Notes on a nanobody against a DsrE family protein

The target is a DsrE family protein from Nitrososphaerota, and the binder is a nanobody; residues are numbered sequentially along each chain.

Target sequence: MTEKYAIVSLTDPSDHPRIYHTFLYLYDLKENGVDAELFLDGASAKIIDELEKNPNDIIIPLYDKAVRDGLIKQACGFCANAFKVKDKILETKIQMTAEDGHIELVSSLKMGIEL

Starting nanobody, the first parent: QVQLQESGGGLVQAGGSLRLSCAASGGTSRIKSMAWFRQAPGKAREFAAGIIVKDGTTDYEDSVKGRFTISRDNAKNTMYLQMNSLKPEDTAVYYCAATTLLSGTILRSPEDVLYWGKGTQVTVSS

Folding the sequences together gives this model.
């Protein structure tokens, strides 16, 4: 069986050190052969708004790499709607739950464990 | 999700011209870069021309430079490729490509493409 890990980010993305380390740990796990995926919950649904404030933000290359690699598995649709950032997430490849739905951790981890 | 629709392909004699269009829809405000890629029979899909949405900066593959012109109508969310002085080696399926990656650089690499069109055939006869 392949173990699958979820990193759930709940922090407000204005806390740049916490968001930066979230991506660093995601890639540390991946580079060491651990199947890890990132979930954007709570205020972390606002990540695109925050990163657009400074086009030279050192987090942007990590964010872009994670999107390209498909490592950002899901964003909370309820939270994205509450923060009025739903349309920004829909304009990406990041999957989002319904407006009344929350992050689907159990379902996502079970799919990664099969075989 | 962003959807891309190409049009304007067809058959043309060598030395002729074609203008390709790519209409973008489905939440286009976050597109940072667009490009045309092309795939000749039996070959890999390769960059032809790219444009940065914000400032209109363009770049071209060497074999098309001076003959092809990429442009974009921001109000219509439509990208164009004017192809002049066409040669038989320009025969390919031409794909519209777009990215919402935040870095905002010319979309030269297929791995940075997040959205592909279905392609339009361009055939240049001798």
């Amino acid at each position: 069986m392949t173990e699958k890990y979820a990193i759930v980010s709940l922090t407000d993305p204005s806390d740049h050190p916490r968001i930066y380390h979230t991506f660093l740990y995601l890639y540390d796990l991946k580079e060491n052969g651990v199947d890890a995926e990132l979930f954007l919950d709570g205020a972390s649904a606002k990540i695109i708004d925050e990163l657009e404030k400074n086009p030279n933000d050192i987090i942007i290359p990590l964010y872009d790499k994670a999107v390209r690699d498909g490592l950002i598995k899901q964003a909370c649709g309820f939270c994205a709607n509450a923060f009025k950032v739903k349309d920004k997430i829909l304009e990406t490849k990041i999957q989002m739950t319904a407006e009344d739905g929350h992050i689907e951790l159990v379902s996502s981890l079970k799919m990664g464990i099969e075989l | 999700q962003v959807q891309l629709q190409e049009s304007g392909g067809g058959l043309v004699q060598a030395g002729g011209s074609l203008r390709l269009s790519c209409a973008a829809s489905g939440g286009t405000s976050r597109i940072k870069s667009m490009a045309w890629f092309r795939q000749a029979p039996g070959k890999a899909r390769e960059f032809a021309a790219g444009i940065i949405v914000k400032d209109g900066t363009t770049d071209y593959e060497d074999s098309v430079k001076g003959r092809f012109t990429i442009s974009r109508d921001n109000a219509k969310n439509t990208m164009y490729l004017q192809m002049n002085s066409l040669k038989p080696e320009d025969t390919a399926v031409y794909y519209c490509a777009a990215t919402t990656l935040l870095s905002g650089t010319i979309l030269r690499s297929p791995e940075d493409v997040l959205y592909w069109g279905k392609g339009t055939q361009v055939t240049v006869s001798s």

Structures and changes in binding alike are computed here, and none has been measured.

The first mutant has tyrosine in place of Arg30 in CDR1, with valine in place of Thr100 and tryptophan in place of Tyr115 in CDR3. Predicted affinity is about the same, so the parent stays. The parent's Arg30 forms salt bridges with target Glu52 and Glu91. Tyr30 gives these up but packs on target Asp87, Lys88 and Glu91, and its backbone still hydrogen-bonds to Glu91. Val100 and Trp115 lose side-chain hydrogen bonds to the target backbone and pack on Glu91 and Thr92 instead, Trp115 also on Lys93. The added packing may roughly offset the lost polar contacts.

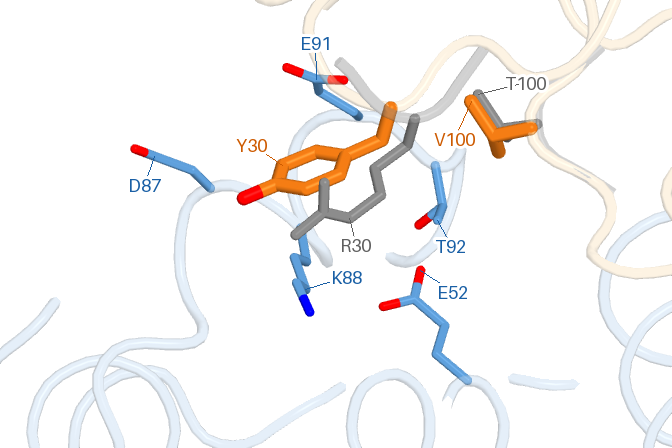
Tyrosine in place of Arg30 and valine in place of Thr100, near target Glu52, Asp87, Lys88, Glu91 and Thr92, with the old side chains gray, the new ones orange and the target's residues blue. The close-ups each come from a single predicted structure, whose polar contacts are dashed; the text follows the consensus of the predictions, so the two can differ.

The next mutant changes two neighbors in CDR3, with isoleucine in place of Leu101 and proline in place of Leu102. It ranks lower than the parent, which is kept. In the parent, Leu101 packs on target Asp64 and Val67, while Leu102 sits against Leu51, Ile60 and Tyr63 and makes a backbone hydrogen bond to Asp64. The mutant's pose is too uncertain for its own contacts to be read. Proline is smaller than leucine and may fill this greasy patch less well, though the two substitutions are not separated.

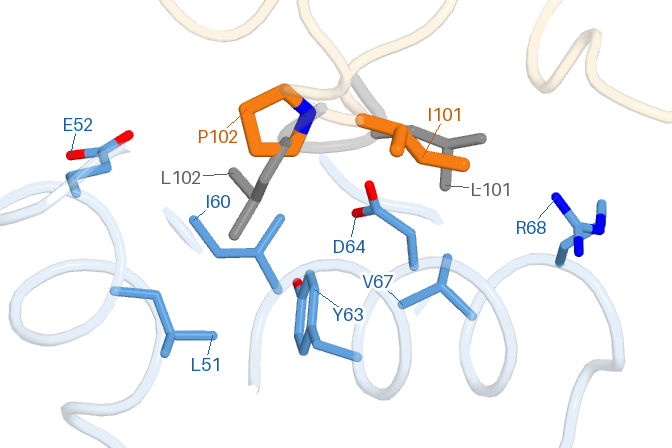
Isoleucine in place of Leu101 and proline in place of Leu102, laid onto the earlier design's pose near target Leu51, Ile60, Tyr63, Asp64 and Val67.

Two CDR1 substitutions follow: phenylalanine in place of Gly27 and arginine in place of Ser29. The calculation sees almost no difference, and neither is carried forward. Gly27 has only marginal contact with target Glu91, whereas Phe27 packs on Leu90 and Glu91. Ser29 hydrogen-bonds to Glu91 in the parent; Arg29 makes only slight contact there, despite its opposite charge. A gain in packing at one position may be balancing a lost hydrogen bond at the other.

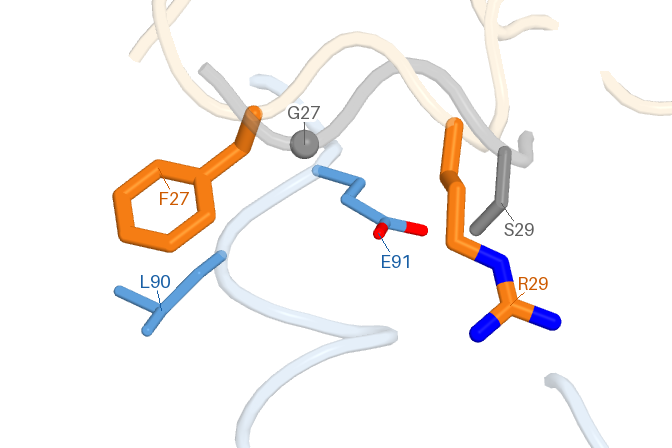
Phenylalanine in place of Gly27 and arginine in place of Ser29, near target Leu90 and Glu91.

Another mutant combines arginine in place of Gly27 in CDR1 with alanine in place of Leu101 and threonine in place of Leu114 in CDR3. Its rank is level with the parent's, so the parent remains. Arg27 gains a salt bridge with target Asp87. Against that, Ala101 loses the packing on Asp64 and Val67, and Thr114 loses the packing on Val67 and Lys93 along with a backbone hydrogen bond to Lys93. The new charge pair may compensate for the smaller side chains.

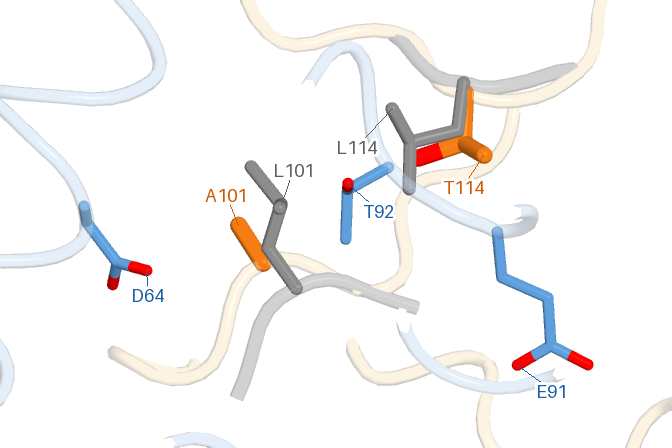
Alanine in place of Leu101 and threonine in place of Leu114, near target Asp64, Glu91 and Thr92, with the old binder laid onto the new pose.

Next come threonine in place of Asp112 and isoleucine in place of Leu114, both in CDR3. This pair is disfavored by the calculation, and the parent is retained. Asp112 forms a salt bridge with target Arg68, and Leu114 packs on Val67 and Lys93 while its backbone hydrogen-bonds to Lys93. No dependable pose emerges for the mutant. Threonine is uncharged and cannot replace the salt bridge, which may account for part of the drop.

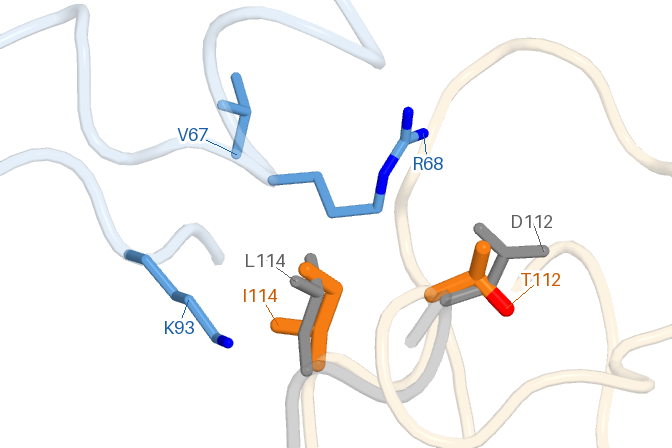
Threonine in place of Asp112 and isoleucine in place of Leu114, near target Val67, Arg68 and Lys93.

The following mutant pairs lysine in place of Arg30 in CDR1 with asparagine in place of Leu102 in CDR3. It is expected to reduce affinity, and neither substitution is kept. Lysine preserves the positive charge that faces target Glu52 and Glu91, but asparagine puts a polar group where Leu102 packs on Leu51, Ile60 and Tyr63. That mismatch in polarity is a plausible cause, although the mutant's placement is unreliable and its contacts remain unknown.

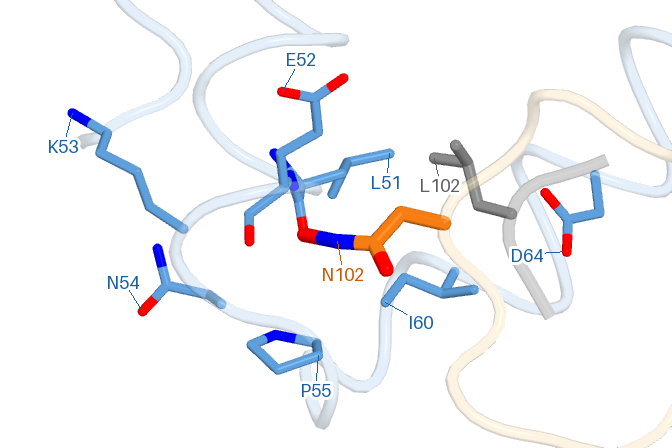
Asparagine in place of Leu102, near target Leu51, Ile60 and Asp64.

Three substitutions come together next: glycine in place of Ser29 and proline in place of Arg30 in CDR1, and valine in place of Leu101 in CDR3. Predicted affinity decreases, and the parent stands. Gly29 has no side chain to replace serine's hydrogen bond to target Glu91, and Pro30 has no charge to pair with Glu52 and Glu91. Val101 is a smaller hydrophobic residue than the leucine that packs on Asp64 and Val67. Losing the charge at position 30 may matter, but the model gives no trustworthy pose to test this.

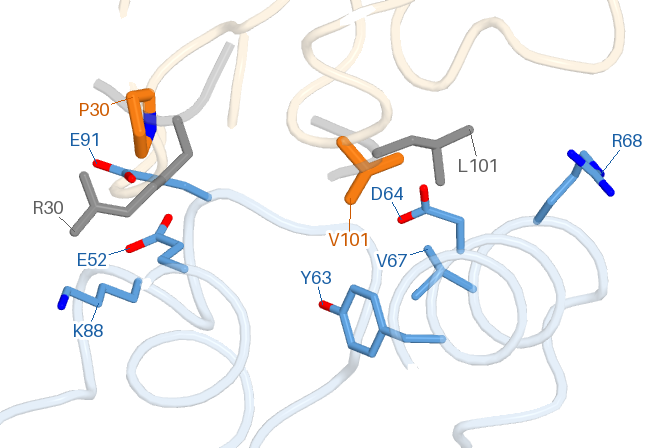
Proline in place of Arg30 and valine in place of Leu101, laid onto the earlier design's pose near target Glu52, Asp64, Val67, Lys88 and Glu91.

Now arginine goes in place of Gly26 in CDR1, and histidine in place of Thr100 in CDR3. The mutant ranks higher, and both substitutions pass into the new parent. Thr100's side chain hydrogen-bonds to the backbone of target Glu91; that of His100 bonds to the backbone of Lys93 instead and also packs on Thr92. Leu101 gains packing on Arg68. Arg26 has only marginal contact with Leu90, where glycine had no steady contact. Histidine's larger, aromatic side chain may explain the gain, but the pair is not tested apart.

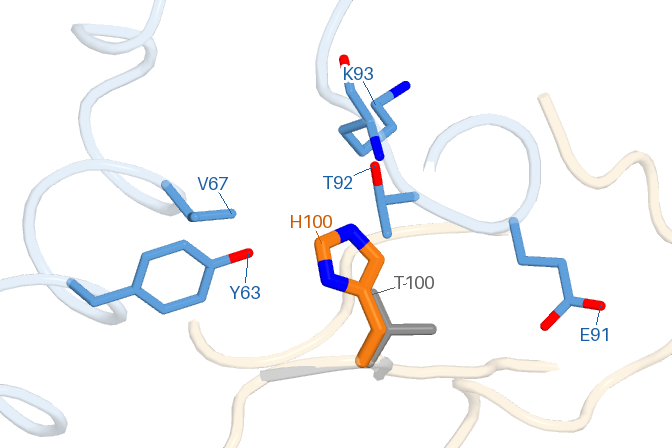
Histidine in place of Thr100, near target Val67, Glu91, Thr92 and Lys93.

On this parent, alanine replaces Ser29 in CDR1, and phenylalanine replaces both Leu102 and Tyr115 in CDR3. The calculation favors the mutant, and all three substitutions are carried forward. Phe102 keeps leucine's packing on target Leu51, Ile60 and Tyr63 and its backbone hydrogen bond to Asp64, and adds contact with Glu52. Phe115 gives up side-chain hydrogen bonds to the target backbone but packs on Thr92 and Lys93. Ala29 loses the hydrogen bond to Glu91. The larger aromatic side chain at 102 may outweigh these losses, though no single substitution can claim the credit.

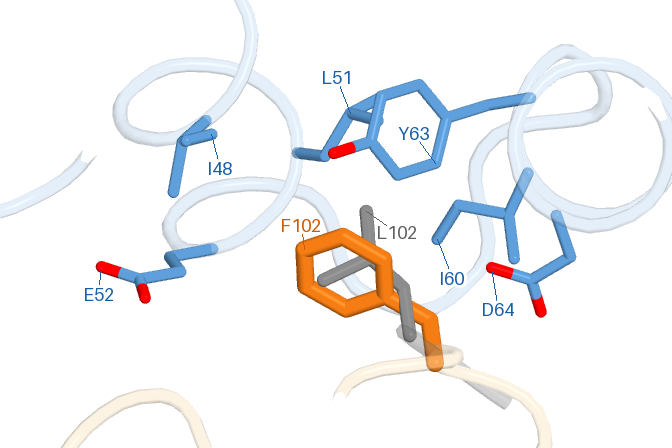
Phenylalanine in place of Leu102, near target Leu51, Glu52, Ile60, Tyr63 and Asp64.

Back in CDR1, asparagine goes in place of Gly27 and tyrosine in place of Ala29. The mutant ranks lower, and the parent is unchanged. Asn27 has the same marginal contact with target Glu91 as glycine. Tyr29 gains a backbone hydrogen bond to Glu91, and Ser103 gains a side-chain hydrogen bond to Asp64. These contacts would suggest a gain, so they do not explain the result.

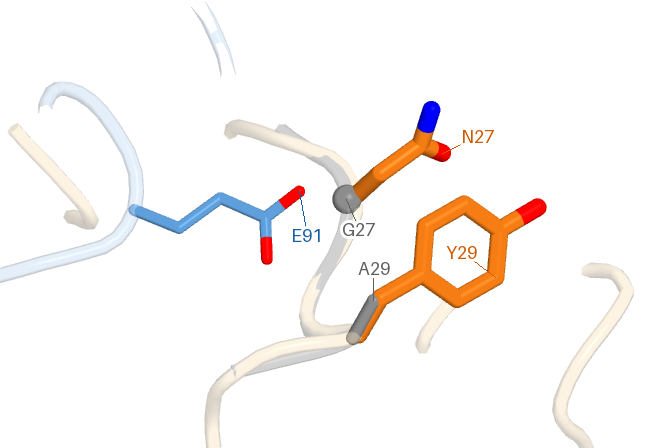
Asparagine in place of Gly27 and tyrosine in place of Ala29, near target Glu91.

The next CDR3 mutant has alanine in place of Leu101 and serine in place of Asp112. Predicted affinity falls by a large margin, and the parent holds. Leu101 packs on target Asp64 and Val67, and Asp112 forms the salt bridge with Arg68. Alanine offers less hydrophobic surface and serine carries no charge, so both contacts are probably weakened. The mutant's own pose is not reliable enough to confirm it.

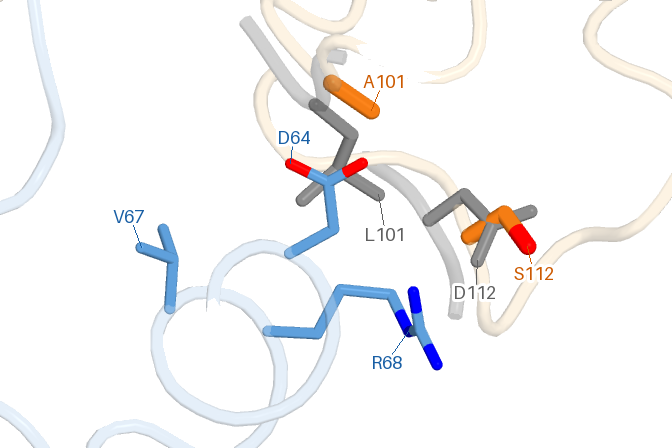
Alanine in place of Leu101 and serine in place of Asp112, near target Asp64, Val67 and Arg68.

Alanine in place of Gly27 and lysine in place of Arg30, both in CDR1, then join aspartate in place of Ser103 in CDR3. The mutant is strongly disfavored by the calculation, and nothing is carried forward. In the parent, Arg30 pairs with target Glu52 and Glu91 and also packs on Ile48, Lys88 and Thr92, while the backbone of Ser103 hydrogen-bonds to Asp64. Asp103 would bring a negative charge close to that acidic residue, and repulsion may contribute. The modelled pose is again too doubtful to show what happens.

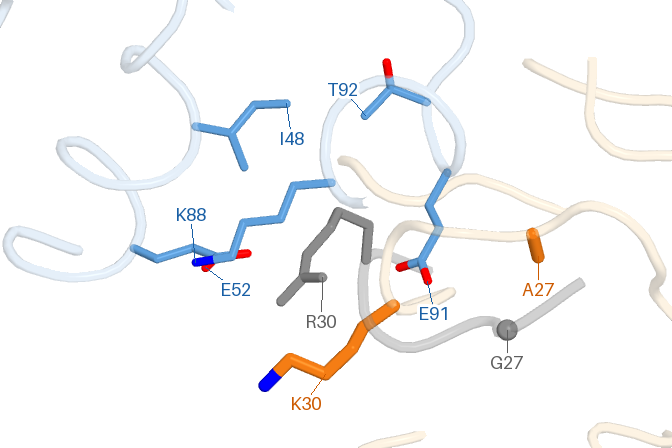
Alanine in place of Gly27 and lysine in place of Arg30, laid onto the earlier design's pose near target Ile48, Glu52, Lys88, Glu91 and Thr92.

Position 103 changes again, with leucine in place of Ser103 and alanine in place of its neighbor Gly104. Predicted affinity increases by a large margin, and the mutant becomes the parent. Leu103 keeps the backbone hydrogen bond to target Asp64 and adds packing on Ile60 and Pro61. Neither Gly104 nor Ala104 has steady contact with the target. The hydrophobic contact made by Leu103 is the likelier source of the gain, although an indirect effect of Ala104 cannot be excluded.

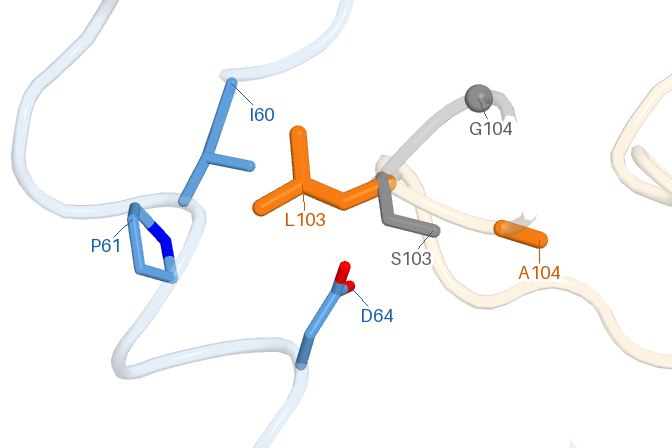
Leucine in place of Ser103 and alanine in place of Gly104, near target Ile60, Pro61 and Asp64.

Three more CDR3 substitutions are valine in place of His100, serine in place of Asp112 and isoleucine in place of Leu114. The mutant ranks far lower, and the parent is kept. Val100 loses histidine's packing on target Val67 and Thr92 and its hydrogen bond to the Lys93 backbone. Ser112 makes only slight contact with Arg68, without a salt bridge. Ile114 keeps its backbone hydrogen bond to Lys93 but packs on that residue rather than on Val67. Contacts from Gln1, Val2 and Arg26 disappear too. Loss of the charge at 112 is one likely contributor among several.

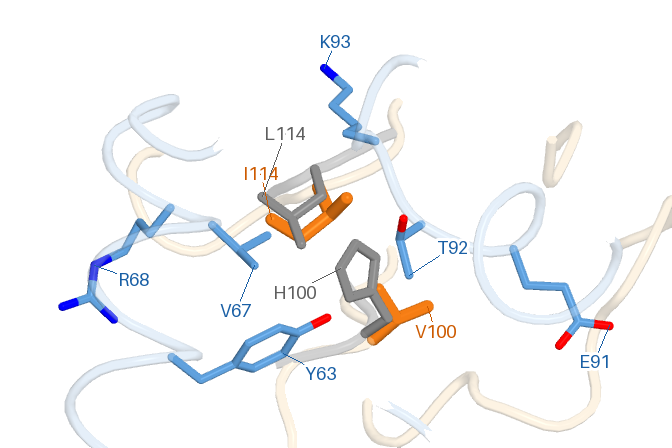
Valine in place of His100 and isoleucine in place of Leu114, near target Val67, Glu91, Thr92 and Lys93.

The last mutant puts serine in place of Arg30 in CDR1 and phenylalanine in place of Leu114 in CDR3. It is expected to reduce affinity greatly, so the parent stays. Ser30 keeps a backbone hydrogen bond to target Glu91, and its side chain bonds to the backbone of Lys88, but the salt bridges with Glu52 and Glu91 are gone. Phe114 packs more widely, on Val67, Arg68 and Lys93. Lys32 picks up a salt bridge with Glu52, which evidently does not make up the difference. The missing charge at 30 may be the main loss, though Phe114 could also contribute.

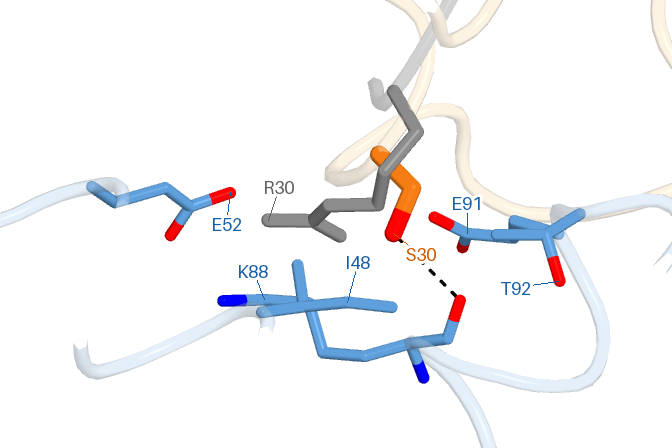
Serine in place of Arg30, near target Ile48, Glu52, Lys88, Glu91 and Thr92.

The best design is therefore the parent that gained Leu103 and Ala104, predicted to bind far more strongly than the starting nanobody.

Final sequence: QVQLQESGGGLVQAGGSLRLSCAASRGTARIKSMAWFRQAPGKAREFAAGIIVKDGTTDYEDSVKGRFTISRDNAKNTMYLQMNSLKPEDTAVYYCAATHLFLATILRSPEDVLFWGKGTQVTVSS

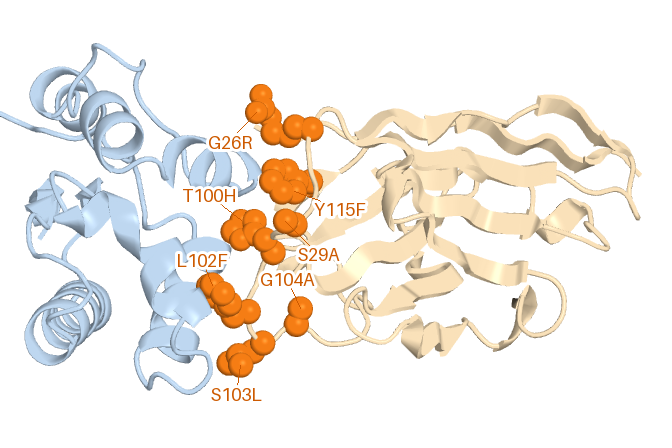
The whole final complex, with the target pale blue, the binder pale orange and the side chains that differ from the start shown as orange spheres.

Taken together, the predictions favor a binder that meets this target with a hydrophobic CDR3 stretch flanked by well-placed charges. At 102 and 103, large hydrophobic side chains suit the patch formed by target Leu51, Ile60, Pro61 and Tyr63: phenylalanine and leucine appear in the mutants that rank higher, while proline or asparagine at 102 and aspartate at 103 appear in ones that rank lower. Leucine remains the choice at 101 and 114, although alanine and threonine there were once tolerated together alongside Arg27. At 112, an acidic residue to pair with target Arg68 looks important, since both uncharged replacements accompany losses. At 30, arginine suits target Glu52 and Glu91; tyrosine held its rank in the starting design, but lysine, proline and serine all came with losses. Histidine at 100 and an aromatic residue at 115 are also favored. What to avoid is polarity or negative charge against the hydrophobic patch, and loss of charge at 30 or 112. Most of these substitutions were tested in combination, so each lesson is a lead to test singly, not a settled rule.